# Designing a nanobody against lumazine-binding protein

The target is lumazine-binding protein from Micrococcales.

Target sequence: MSEAAAVEAAVQQYVDGCKAADADAVRDAFDENSVMWGYLGPDYVTMTGAEFAANVVATAEPSGPEYSFEIHGITVTGDVAHAVLDERGFLGADFRNHFGLVKRDGAWRITSKVFTTV

Starting nanobody, numbered sequentially rather than by an antibody scheme: QVQLVETGGGLVQAGGSLRLSCVASGGTFEINFLGWFRQAPGKERDFVAGIIIIVNYTYYQDSVKGRFTISRDNAKNTVYLQMNSLKPEDTAVYYCKAVLTDLDGNYKKEKVWGRGTLVTVSS

Every structure and binding outcome here is a computed prediction, not a measurement.

## The CDR3 and CDR2 loops

What does leucine in place of Lys109 do in the nanobody's CDR3? It is predicted to leave binding about the same. Lysine only grazes target Ala54 and Asn55, and leucine sits just as lightly against Ala54 and Ala58. Binder Val55 also loses contact with target Val45. The starting sequence remains the baseline, the best design so far.

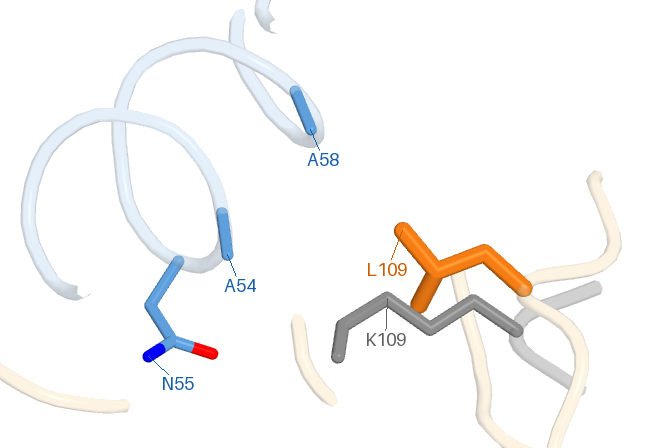
Leucine (orange) in place of Lys109 (gray), with target Ala54, Asn55 and Ala58 in blue. Here and below, any dashes link polar atoms that lie close in one sampled model; the text follows the consensus of the predictions, so the two can differ.

How does phenylalanine in place of Tyr57, in CDR2, fare? This mutation is predicted to impair binding and is dropped. Both rings rest against target Leu40 and Leu91, but phenylalanine lacks the hydroxyl and loses the hydrogen bond to the Leu91 backbone, which probably accounts for the difference.

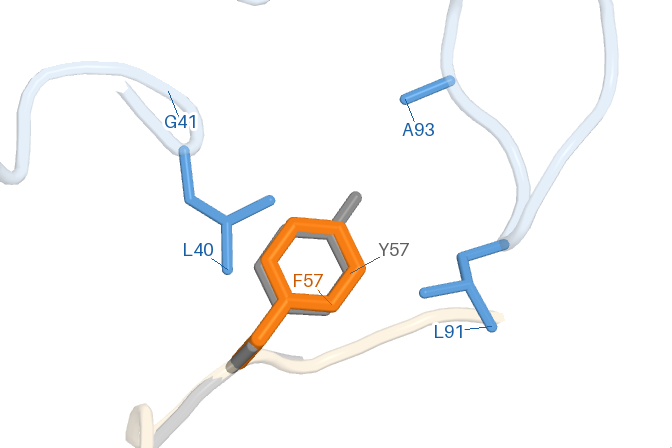
Phenylalanine in place of Tyr57, with target Leu40 and Leu91.

What about phenylalanine in place of Ile54, also in CDR2? It is predicted to improve binding. Isoleucine meets only target Asn55, whereas the larger ring also reaches Glu51 in the same helix and Met47 on a strand. This broader packing may explain the gain, although binder Tyr59 also picks up target Gly92, and binder Val55 lets go of target Val45. The Phe54 design becomes the baseline.

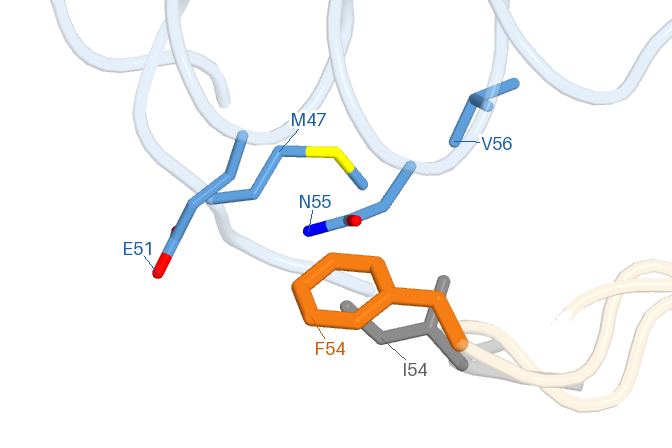
Phenylalanine in place of Ile54, with target Met47, Glu51 and Asn55.

What follows from isoleucine in place of Leu100, in CDR3? Predicted binding is essentially unchanged. Neither side chain makes lasting contact with the target, so moving the branch point presumably matters little. The baseline keeps leucine.

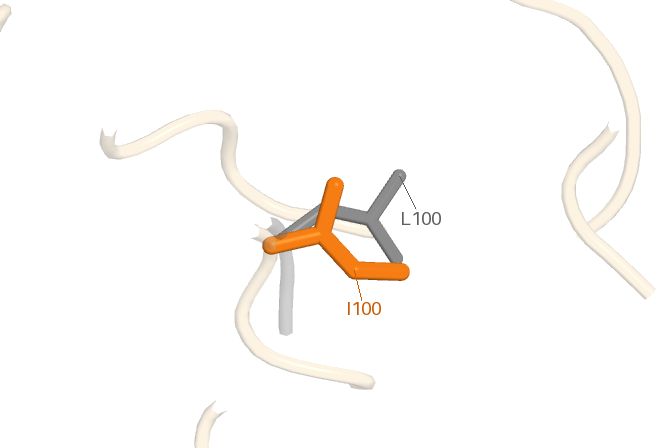
Isoleucine in place of Leu100, with no target residue near enough to be drawn.

## CDR2 against the target's helix and Leu91 loop

How does a design with asparagine in place of Tyr59 compare? This CDR2 mutation is predicted to impair binding, so tyrosine stays. The ring lies against target Leu91 and Gly92, and asparagine trades that packing for a hydrogen bond to the Leu91 backbone. Binder Lys65 also loses its hydrogen bond to the backbone of target Gly92. The new bond apparently cannot make up for these losses.

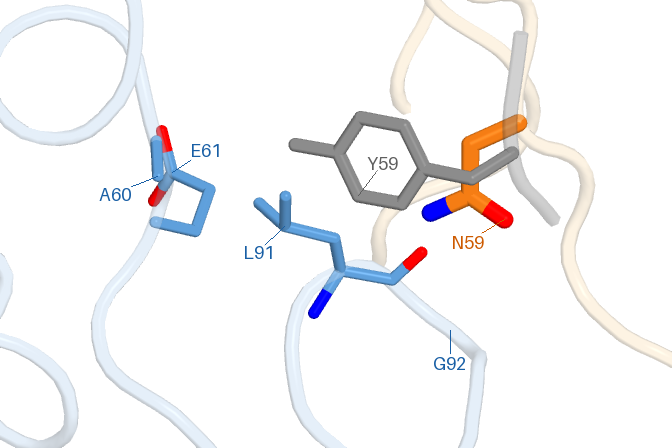
Asparagine in place of Tyr59, with target Leu91 and Gly92.

What happens with glycine in place of Phe54? It is predicted to impair binding and is set aside. With no side chain, glycine gives up the packing against target Met47, Glu51 and Asn55, the likely cause. It may also make the loop more flexible.

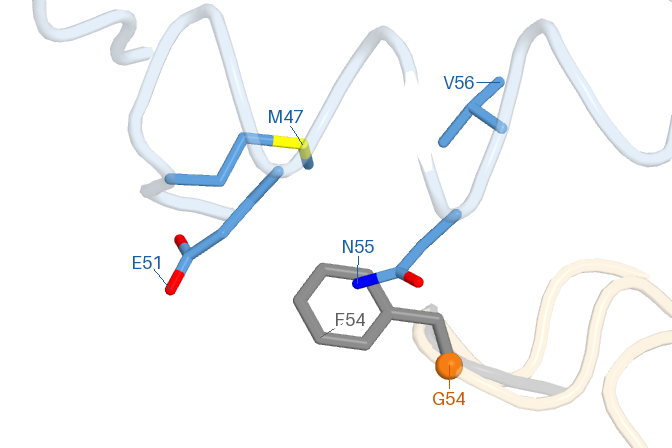
Glycine in place of Phe54, with target Met47, Glu51 and Asn55.

What is the effect of aspartate in place of Tyr59? The prediction is impaired binding, and the baseline stands. Aspartate still touches target Leu91 but no longer Gly92, and binder Ile52 loses its own contact with Leu91. A short, charged side chain seems a poor substitute for a ring beside this hydrophobic residue.

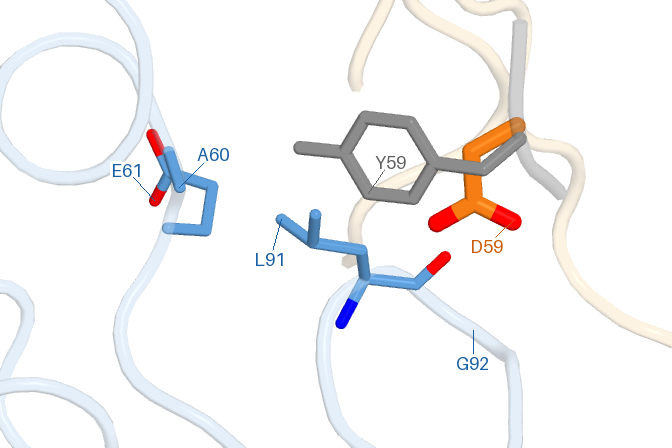
Aspartate in place of Tyr59, with target Glu61, Leu91 and Gly92.

How does proline in place of Phe54 perform? It is predicted to impair binding, so phenylalanine is retained. Proline keeps the contact with target Asn55 but misses Met47 and Glu51, while binder Tyr59 comes away from target Gly92. Shorter reach is a plausible reason, perhaps compounded by proline's constraint on the backbone.

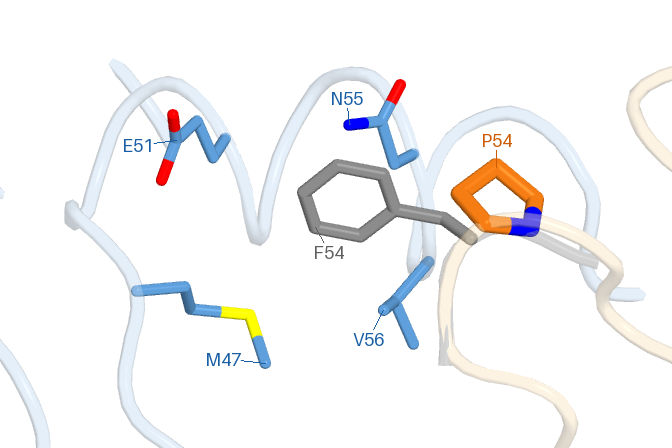
Proline in place of Phe54, with target Met47, Glu51 and Asn55.

And tyrosine in place of Phe54? Binding is predicted to hold about level. The ring still covers target Met47 and Asn55, while a hydrogen bond replaces the packing against Glu51. This suggests that the aromatic ring supplies the benefit and the hydroxyl adds little overall. Phe54 stays in the baseline.

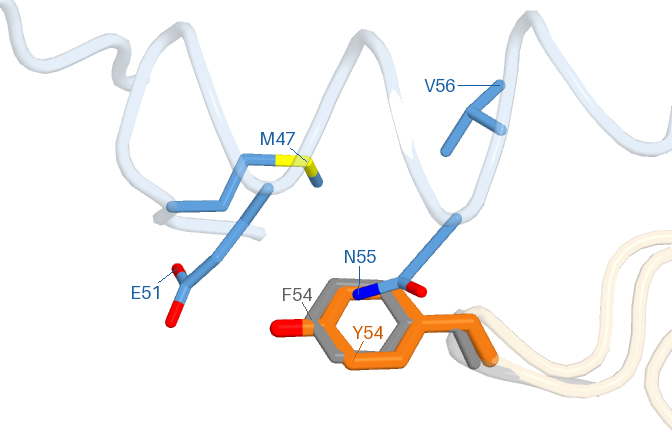
Tyrosine in place of Phe54, with target Met47, Glu51 and Asn55.

What does lysine in place of Tyr57 do? It is predicted to impair binding severely and is discarded. Lysine keeps the contact with target Leu40 but neither packs against Leu91 nor bonds to its backbone, probably the main cost. Elsewhere, binder Tyr59 loses target Gly92, binder Phe47 gains target Glu61, and binder Asp62 comes near target Glu66, where the negative charges may repel.

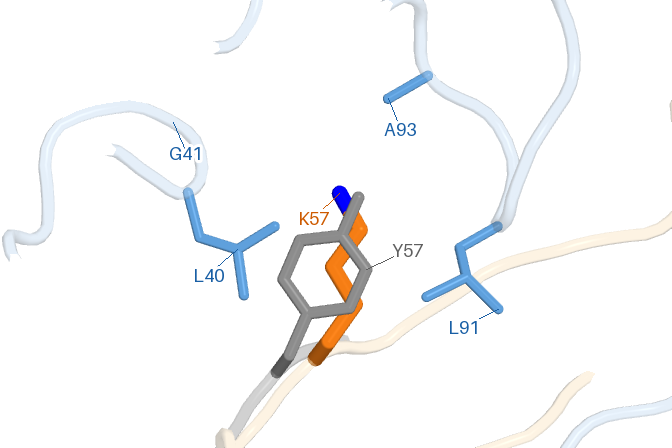
Lysine in place of Tyr57, with target Leu40 and Leu91.

How does phenylalanine in place of Tyr57 fare now that the binder carries Phe54? Once more it is predicted to impair binding, and tyrosine stays. Packing against target Leu40 and Leu91 survives, but the backbone hydrogen bond goes, as does binder Tyr59's contact with target Gly92. The same result on two baselines strengthens the case that this hydroxyl matters.

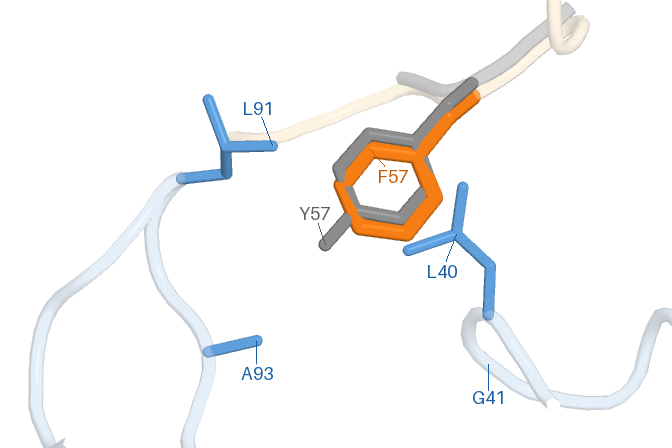
Phenylalanine in place of Tyr57, with target Leu40, Gly41, Leu91 and Ala93.

What comes of proline in place of Tyr59? Impaired binding is predicted, leaving the baseline as it is. Proline only brushes target Leu91 and Gly92, and binder Ile52 loses Leu91 too. In CDR3, Lys97 gains a hydrogen bond to the backbone of target Thr59, while Lys111 gains one to the backbone of target Ala60 and a salt bridge with Glu61. These polar additions apparently do not offset the lost packing.

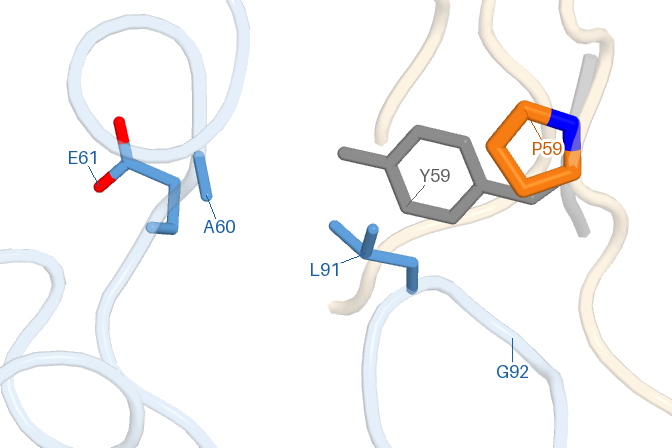
Proline in place of Tyr59, with target Ala60, Glu61, Leu91 and Gly92.

## CDR1 and the neighboring CDR2 surface

What happens with leucine in place of Asn32, in CDR1? The mutation is predicted to improve binding and joins Phe54 in the baseline. Asparagine just skims target Thr59, and leucine makes only glancing contact with Ala54, Asn55 and Thr59. Such faint contacts do not explain the gain.

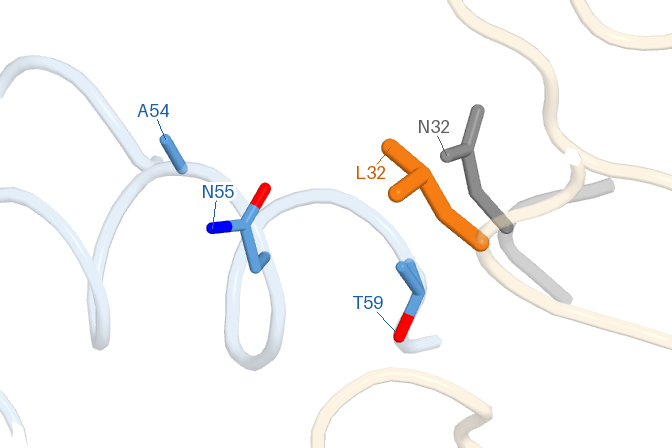
Leucine in place of Asn32, with target Ala54, Asn55 and Thr59.

How does valine in place of Ile52, in CDR2, compare? It is predicted to make little difference to binding. Valine, one carbon smaller, stays against target Val56 but no longer reaches Leu91, so that contact alone appears dispensable. The baseline keeps isoleucine.

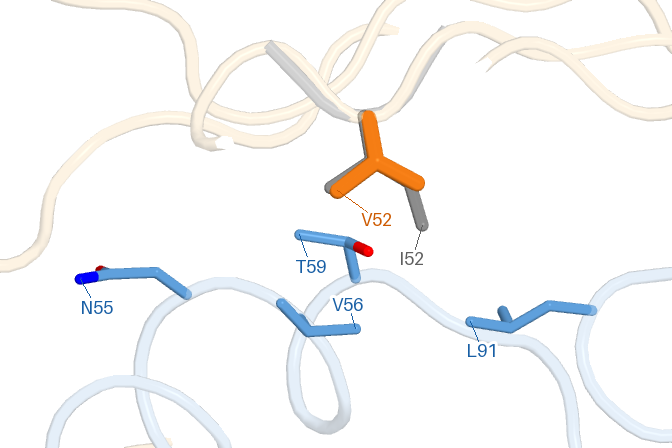
Valine in place of Ile52, with target Val56 and Leu91.

What is the effect of arginine in place of Tyr57? It is predicted to impair binding greatly and is not kept. Arginine preserves both the contact with target Leu40 and the hydrogen bond to the Leu91 backbone, but loses the packing against Leu91. The interface also shifts: binder Leu32 settles against target Thr59 as binder Val99 leaves it, binder Val55 meets target Val56, and binder Tyr59 bonds to the backbone of target Glu61. The hydrogen bond at position 57 seems insufficient without the ring.

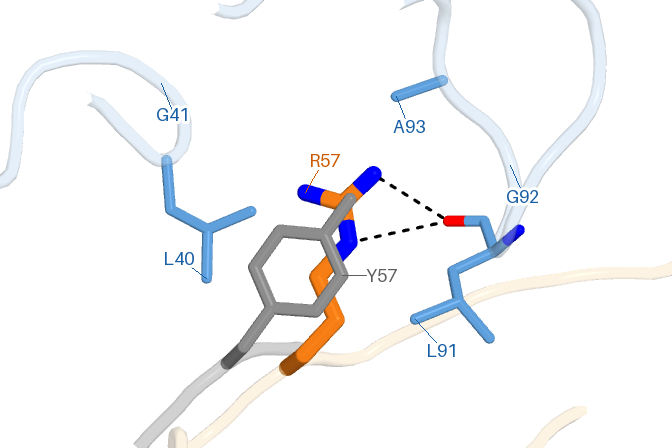
Arginine in place of Tyr57, with target Leu40, Leu91 and Gly92.

## The whole interface

The best design overall carries leucine in place of Asn32 and phenylalanine in place of Ile54. Together they are predicted to improve binding greatly over the starting nanobody, and the interface is modelled with confidence.

Final sequence: QVQLVETGGGLVQAGGSLRLSCVASGGTFEILFLGWFRQAPGKERDFVAGIIIFVNYTYYQDSVKGRFTISRDNAKNTVYLQMNSLKPEDTAVYYCKAVLTDLDGNYKKEKVWGRGTLVTVSS

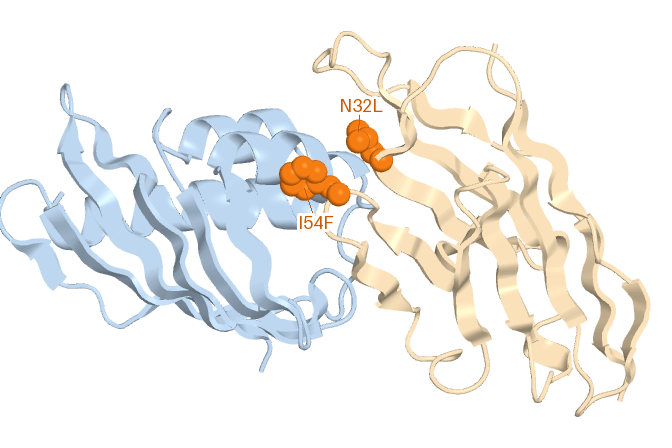
The final complex, with the target pale blue, the binder pale orange and the changed side chains, Leu32 and Phe54, as orange spheres.

The predictions favor aromatic side chains in the binder's CDR2. Position 57 does best with tyrosine, the only residue tried there that both packs against target Leu40 and Leu91 and bonds to the Leu91 backbone. Position 59 also favors tyrosine, lying against Leu91. Position 54 takes phenylalanine or tyrosine, large enough to span target Met47, Glu51 and Asn55. Isoleucine or valine serves at position 52, against target Val56, and leucine is preferred to asparagine at position 32 for reasons that remain unclear.

Around these, binder Phe33 and Val99 rest on target Thr59, binder Val55 on target Leu40, and binder Lys109 on target Ala58. Target Glu61 meets binder Phe37 and forms a salt bridge with binder Lys97, while binder Lys65 bonds to the backbone of target Gly92. Of these supporting positions, only 109 is varied, with no predicted gain.

The predictions argue most strongly against lysine or arginine at binder position 57. They also disfavor phenylalanine there, glycine or proline at 54, and asparagine, aspartate or proline at 59. In these designs, added polar contacts do not appear to compensate for losing a well-packed ring.